Researcher: The binder covers a mostly helical surface of rubrerythrin, where hydrophobic side chains lie among charged ones.

The target's sequence is: MALRLEENGEAYYRQAAEHARSCGMPQKVADLWKKLAEDEREHRKMFMEMKKSFLQGTDIDIKEKVGSWYIVEAIGNRLFSFDPACAFSASEPKDIIGIARGVEEDSIRFYEFLRKLVDNETVLSIIKRIIDEERGHVEHLDRLLAGL

The starting 83-residue minibinder is: DRERERREREAAIELARIMIRFKRAVKKEDIEKLLELIREARRWIRRNRDVSKFGRRLGQALLDLIEETYPKFKARRERAAAQ

A model of the two together, with the target as the first chain:
């Protein structure tokens, strides 16, 4: 099961890109949304890599590892179960950007919580990379807000 | 402020402990522990109303998952006892 956080983030950014085109916004804005969508797709791949690394340990009960990761996915999917189409019903540019920014900040908080639950260095390294990229997304969204 | 950030971190650690104990209770099918964890998660929520909105949502998500799990295990034990 893919984590809804990354799937819904990608879908939201793709819709934002299409919306920017349909409203006649600069191509630069649509391109930024598309870039953010591509980054969220890469984060989905990185999350699957974390799951694979977490489950490959040789000295730990595999049944316990699977159970732990299941709970992480269940919590994450509950937190990020929003429908991107419904969330996109806000039509003002500041509202679209504001929703995206809030989701990015919530994802950072989720991955920081996940850091507390793991001690595998490979998983921690992947989490750090995702957090750094999500912080970069917040910075880009703040630039868009300032340009309004 | 710094005190609010410290409380946020401490609240998150406590919630992680509940999550670990929940995992253990599920593995052991410990129905009494699941009920205890529901009470502990509810207490956590009452004690941590001033943490971030996301922190409160995280606590609620864990409570909902435990509350969803408990009746499934209870029903399974009741069916087994009826055999």

Modeller: All structures and binding changes here are computational predictions, not observations. Each mutant is compared with the template, the best design so far, and changes are always in the binder.

Researcher: What does Lys74→Arg do in helix 3?

Modeller: It is predicted to leave binding about the same. Neither side chain keeps a contact with the target, and the template retains lysine.

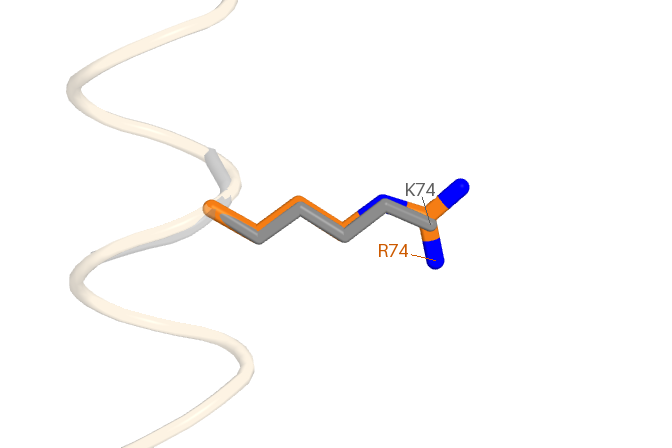
Lys74→Arg is shown with the old side chain gray and the new orange; target residues, blue in close-ups, are too distant to appear. Here and below, any dashes link polar atoms that lie close in one sampled model; the text counts only contacts that most of the models share.

Researcher: And Ala12→Ser, in helix 1?

Modeller: That is predicted to improve binding, and joins the template. Alanine only grazes target Phe113 and Lys116, whereas serine hydrogen-bonds to that lysine. The new bond probably outweighs binder Met19 losing contact with target Val72.

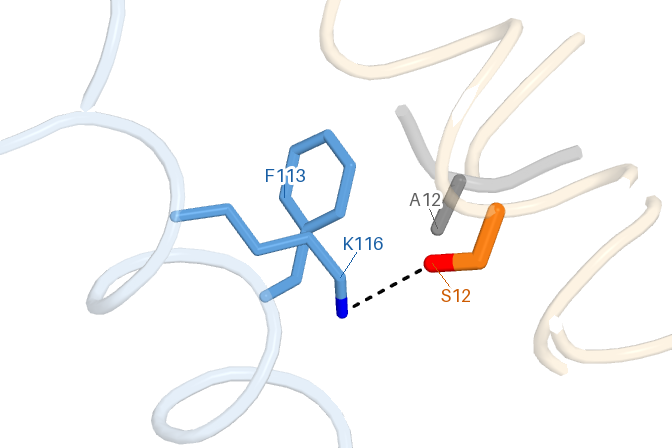
Ala12→Ser is shown with target Phe113 and Lys116.

Researcher: What about Arg57→His, in helix 3?

Modeller: It is predicted to impair binding. Arginine rests against target Leu79, hydrogen-bonds to its backbone and forms a salt bridge with target Asp106. Histidine, shorter and mostly uncharged, merely brushes the leucine. Arginine stays.

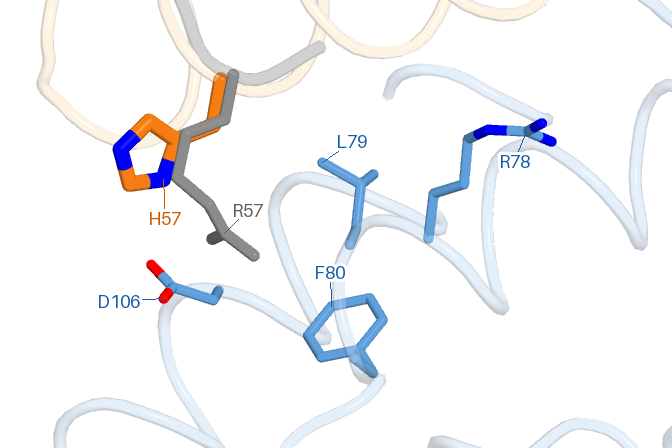
Arg57→His is shown with target Arg78, Leu79, Phe80 and Asp106.

Researcher: How does Leu65→Ile fare on the same helix?

Modeller: Predicted binding is essentially unchanged, so leucine stays. Isoleucine keeps target Ala74 and Ile75 but trades Ile71 for Arg78. Binder Asp64 gains a salt bridge to that arginine, while binder Lys23 loses target Ser68. The exchanges seem to cancel.

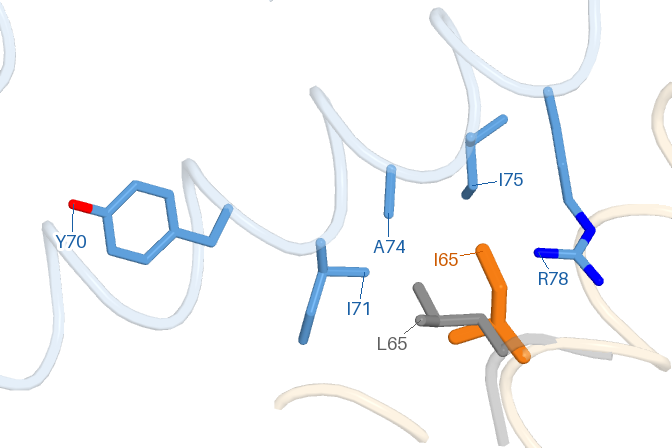
Leu65→Ile is shown with target Ile71, Ala74, Ile75 and Arg78.

Researcher: And next door, Asp64→Trp?

Modeller: This mutant is predicted to impair binding and is dropped. Tryptophan lies against target Arg78, which aspartate hardly reaches, but binder Glu68 loses its salt bridge to that arginine, and binder Leu65 loses target Ala74. The ring apparently costs more than it adds.

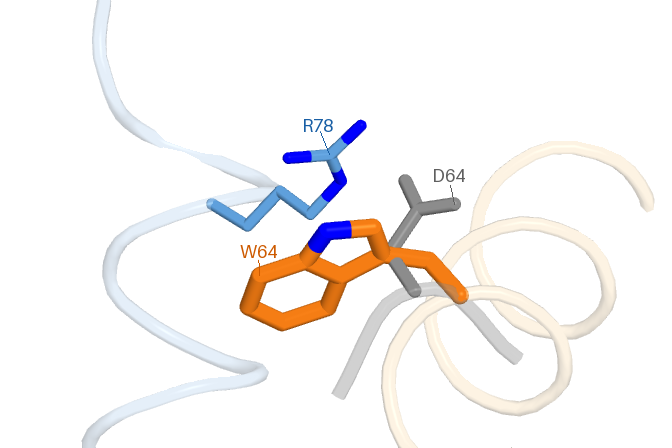
Asp64→Trp is shown with target Arg78.

Researcher: What happens with Lys27→Ala, in helix 1?

Modeller: Binding is predicted to improve, and the template takes alanine. The salt bridge to target Glu64 goes, but alanine still touches that residue, and binder Lys23 picks up target Ile71. Perhaps the bridge scarcely repays the cost of immobilizing a flexible lysine.

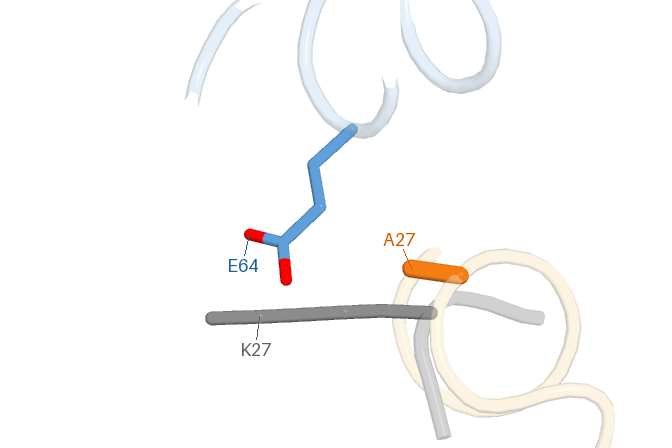
Lys27→Ala is shown with target Glu64.

Researcher: And Leu58→Phe, in helix 3?

Modeller: It is predicted to impair binding greatly, so leucine remains. Leucine meets target Phe113, while phenylalanine also reaches target Ile75 and Leu79. Those added contacts don't explain the loss, though the ring may be too bulky here.

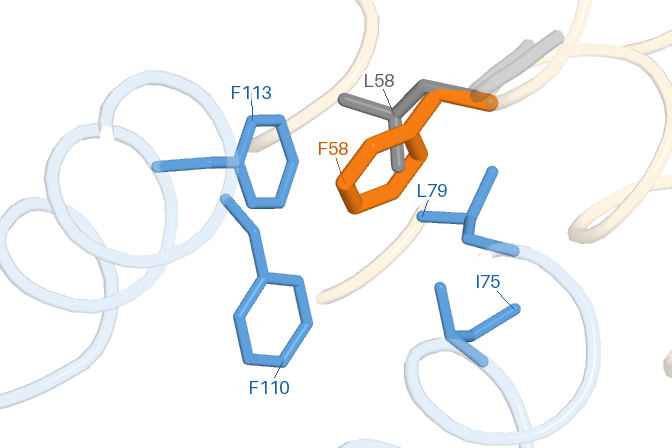
Leu58→Phe is shown with target Ile75, Leu79, Phe110 and Phe113.

Researcher: What about Lys23→Phe, in helix 1?

Modeller: This change is predicted to improve binding and is carried forward. Phenylalanine keeps lysine's contacts with target Ser68 and Ile71 and adds Leu117. A nonpolar ring plausibly suits this greasy patch, even though binder Met19, Ala61 and Leu65 lose target Ile71, Arg78 and Ala74, respectively.

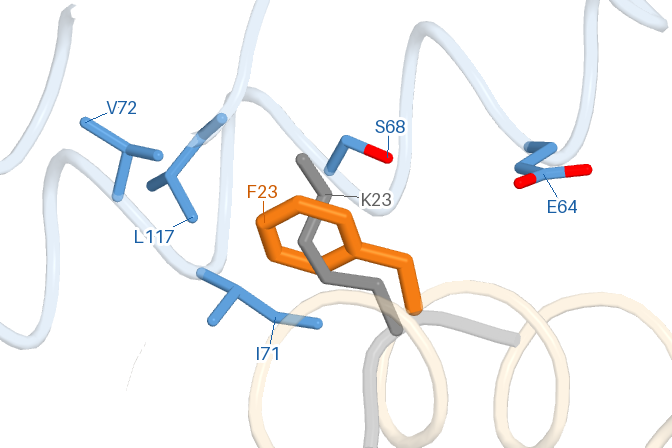
Lys23→Phe is shown with target Ser68, Ile71, Val72 and Leu117.

Researcher: How does Phe54→Lys fare in helix 3?

Modeller: It is predicted to impair binding severely. Phenylalanine nestles among target Leu79, Phe80, Asp106, Arg109 and Phe110. With lysine, the binder cannot be placed reliably, suggesting that the ring is an anchor. The template keeps it.

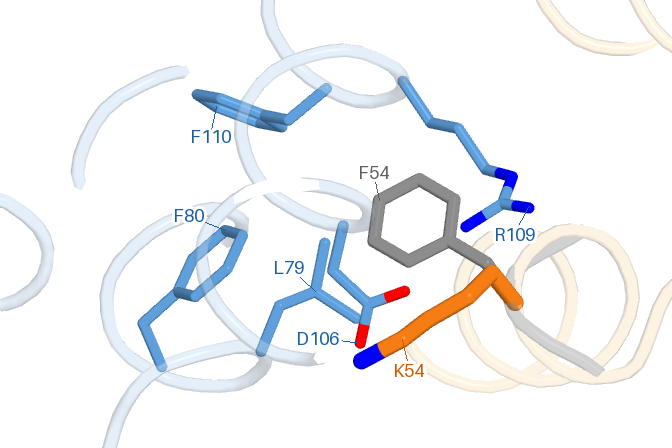
Phe54→Lys is overlaid on the template's pose, with target Leu79, Phe80, Asp106, Arg109 and Phe110.

Researcher: Suppose helix 1 takes Ser12→Asp, Met19→Phe and Phe22→Trp together?

Modeller: Together they are predicted to impair binding greatly, and none is kept. Aspartate loses serine's hydrogen bond to target Lys116. The larger side chains retain their target partners: Ile75, Phe113 and Leu117 for position 19, and Ile71 for position 22. Binder Glu8 gains a salt bridge to target Arg109, but binder Leu62 loses target Ile75, and binder Leu65 swaps target Ile71 for Ala74. No single change can be blamed.

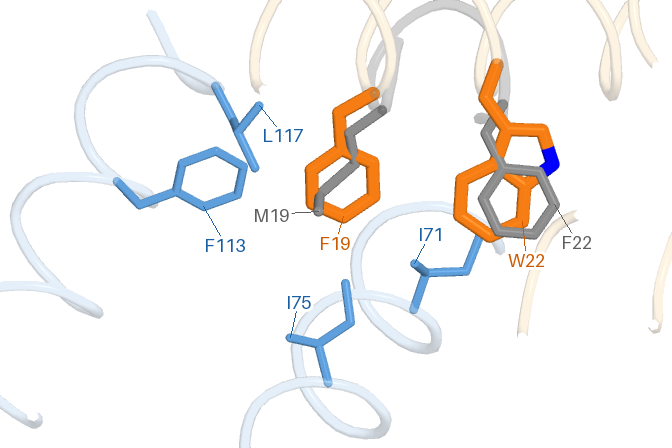
Met19→Phe and Phe22→Trp are shown with target Ile71, Ile75, Phe113 and Leu117.

Researcher: What does Leu58→Lys do?

Modeller: Lysine is predicted to impair binding sharply, and is discarded. No dependable bound arrangement emerges, probably because a charge replaces the hydrophobic side chain facing target Phe113. Taken with the phenylalanine mutant, this suggests that both shape and polarity matter here.

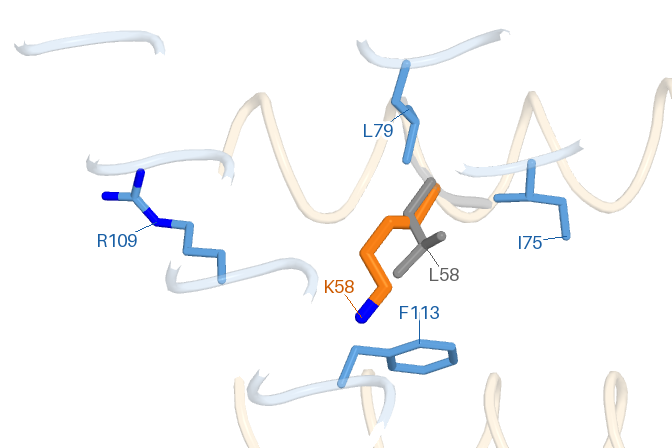
Leu58→Lys is overlaid on the template's pose, with target Ile75, Leu79, Arg109 and Phe113.

Researcher: And Ala16→Trp, in helix 1?

Modeller: It is predicted to impair binding greatly, so alanine stays. Both residues touch target Phe113 and Lys116, and tryptophan adds Leu117. Binder Ala61 and Leu65 regain target Arg78 and Ala74, but binder Ile13 and Leu15 lose target Lys116 and Phe113. The large ring may prop its neighbours away from the surface.

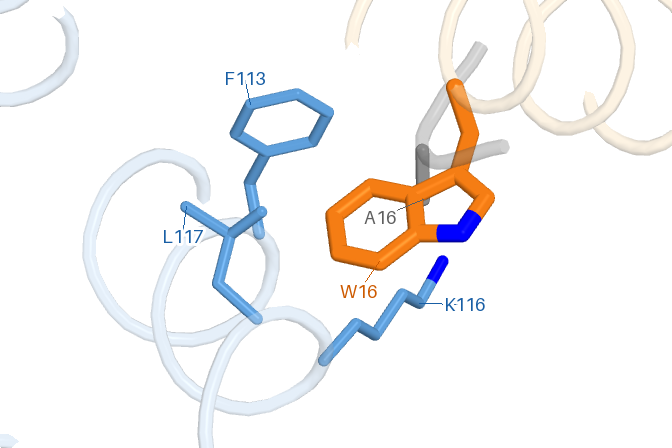
Ala16→Trp is shown with target Phe113, Lys116 and Leu117.

Researcher: What about Leu15→Tyr and Ala27→Arg in helix 1, with Phe54→Leu?

Modeller: The combination is predicted to impair binding severely and is set aside. The binder sits differently: position 54 leaves its usual cluster for target Glu64 and Ser68, while position 27 leaves target Glu64 for a salt bridge with Asp106. Tyrosine keeps target Phe113 and adds Ile71 and Ile75. Losing the aromatic anchor may contribute, but this mutant doesn't isolate it.

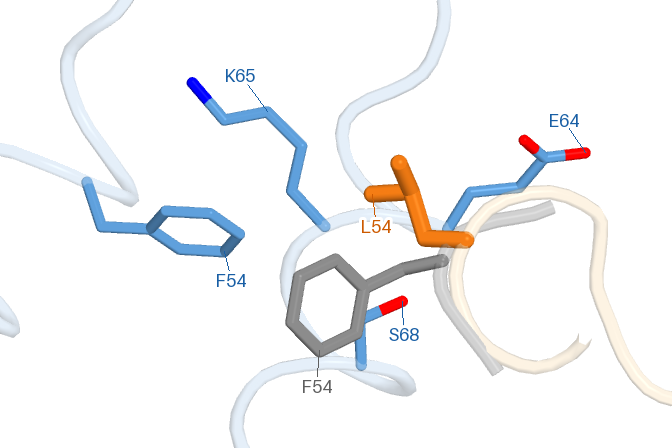
Phe54→Leu is shown in the mutant's pose, with target Glu64, Lys65 and Ser68.

Researcher: How does Ala61→Leu fare in helix 3?

Modeller: This change is predicted to impair binding greatly and isn't kept. Alanine skims target Ile75 and Leu79. Leucine presses against target Arg78 and Leu79, while binder Leu62 loses target Ile75. Its shape may fit poorly, but the contacts hardly explain so large an effect.

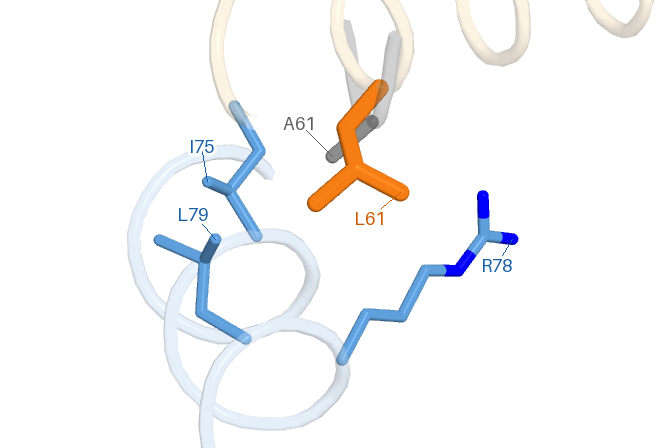
Ala61→Leu is shown with target Ile75, Arg78 and Leu79.

Researcher: And Met19→Val, Phe22→Leu and Ala61→Ile together?

Modeller: They are predicted to improve binding, and all enter the template. Valine keeps target Phe113 and Leu117 but gives up Ile75, and leucine still meets target Ile71. Isoleucine covers target Ile75, Arg78 and Leu79. Binder Leu65 exchanges target Ile71 for Ala74 and Arg78. Binder Leu62 again loses target Ile75, so that loss alone cannot explain the previous mutant. Smaller helix 1 residues may make room for isoleucine, or its branching may fit better than leucine's, but the credit belongs to the set.

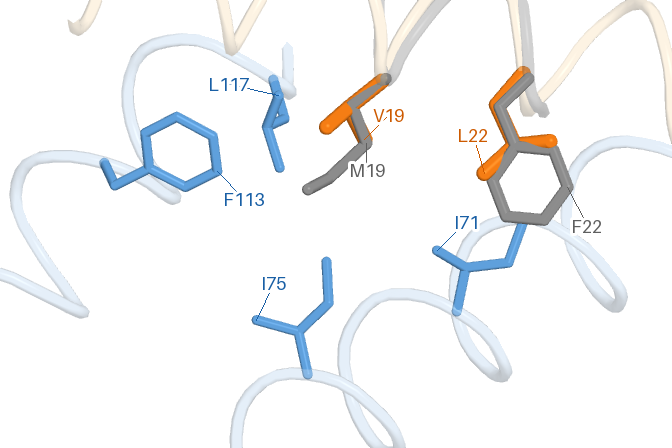
Met19→Val and Phe22→Leu are shown with target Ile71, Ile75, Phe113 and Leu117.

Researcher: What does Leu65→Ala do?

Modeller: It is predicted to impair binding sharply, so leucine stays. Alanine falls short of leucine's target partners, Ala74, Ile75 and Arg78, and binder Val26 loses target Ile71. Since isoleucine is tolerated in an earlier template, hydrophobic bulk seems to be what counts.

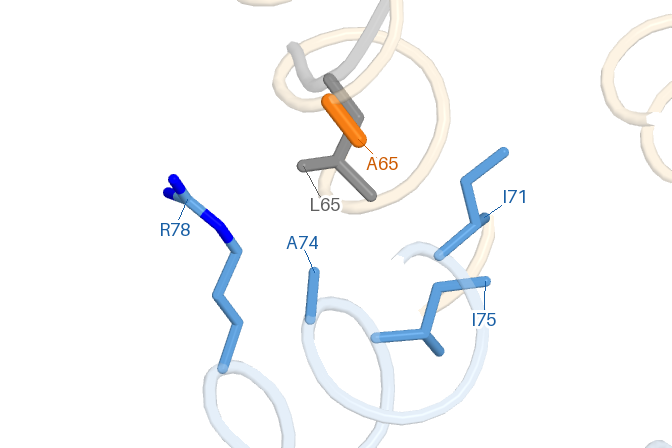
Leu65→Ala is shown with target Ile71, Ala74, Ile75 and Arg78.

Researcher: What about Ser12→Asp, Phe54→Met and Asp64→Gly?

Modeller: This mutant is predicted to impair binding severely and is dropped. Its placement on the target is uncertain. In the template, Ser12 now only grazes target Phe113 and Lys116, and binder Asp64 grazes target Arg78, whereas binder Phe54 engages target Leu79, Asp106, Arg109 and Phe110. Removing the ring is a plausible cause, though glycine can weaken a helix and the effects cannot be separated.

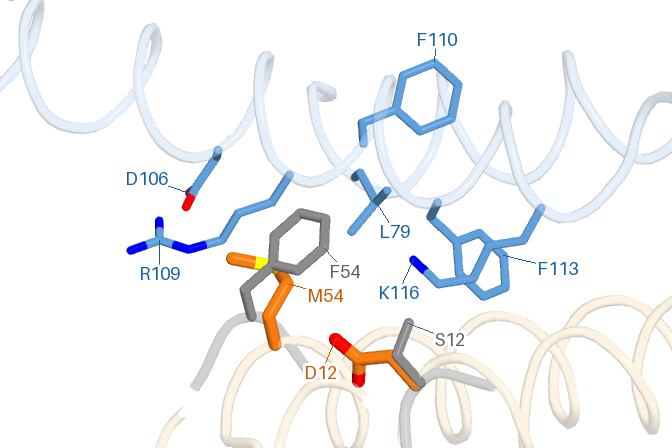
Phe54→Met and Ser12→Asp are overlaid on the template's pose, with target Leu79, Asp106, Arg109, Phe110, Phe113 and Lys116.

Researcher: Which design is best overall?

Modeller: The one carrying Ala12→Ser, Met19→Val, Phe22→Leu, Lys23→Phe, Lys27→Ala and Ala61→Ile. Together these are predicted to improve binding greatly over the start, with a confidently modelled interface.

Its sequence is: DRERERREREASIELARIVIRLFRAVAKEDIEKLLELIREARRWIRRNRDVSKFGRRLGQILLDLIEETYPKFKARRERAAAQ

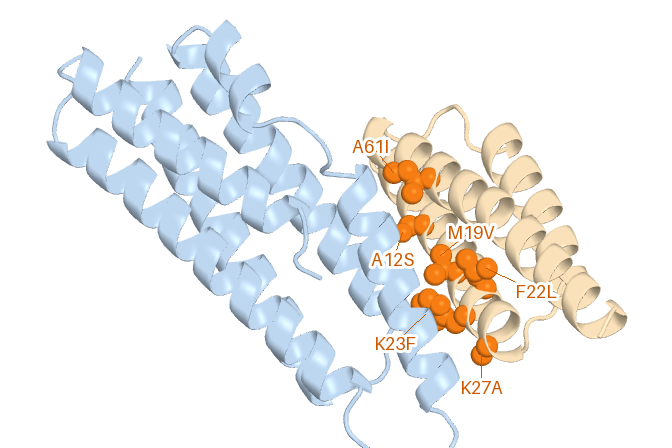
The final complex shows the target pale blue and the binder pale orange, with changed side chains as orange spheres.

Researcher: So what does this target want from a binder?

Modeller: The predictions favor a closely fitted hydrophobic face on binder helices 1 and 3. On helix 1, that means small residues at 16 and 27, serine at 12, and Phe23 reaching target Ile71 and Leu117. Aliphatic residues at binder positions 19, 22 and 61 are favored as a set. On helix 3, the predictions favor aromatic Phe54 beside target Leu79 and Phe110, binder Leu58 against target Phe113, and a leucine-sized side chain at 65. Binder Arg57 and Glu68 add polar links to the target's Leu79 backbone and Arg78.

They disfavor lysine at binder positions 54 and 58, histidine at 57, phenylalanine at 58, tryptophan at 16 or 64, leucine alone at 61, and alanine at 65. Fit appears to matter more than simply touching more of the target.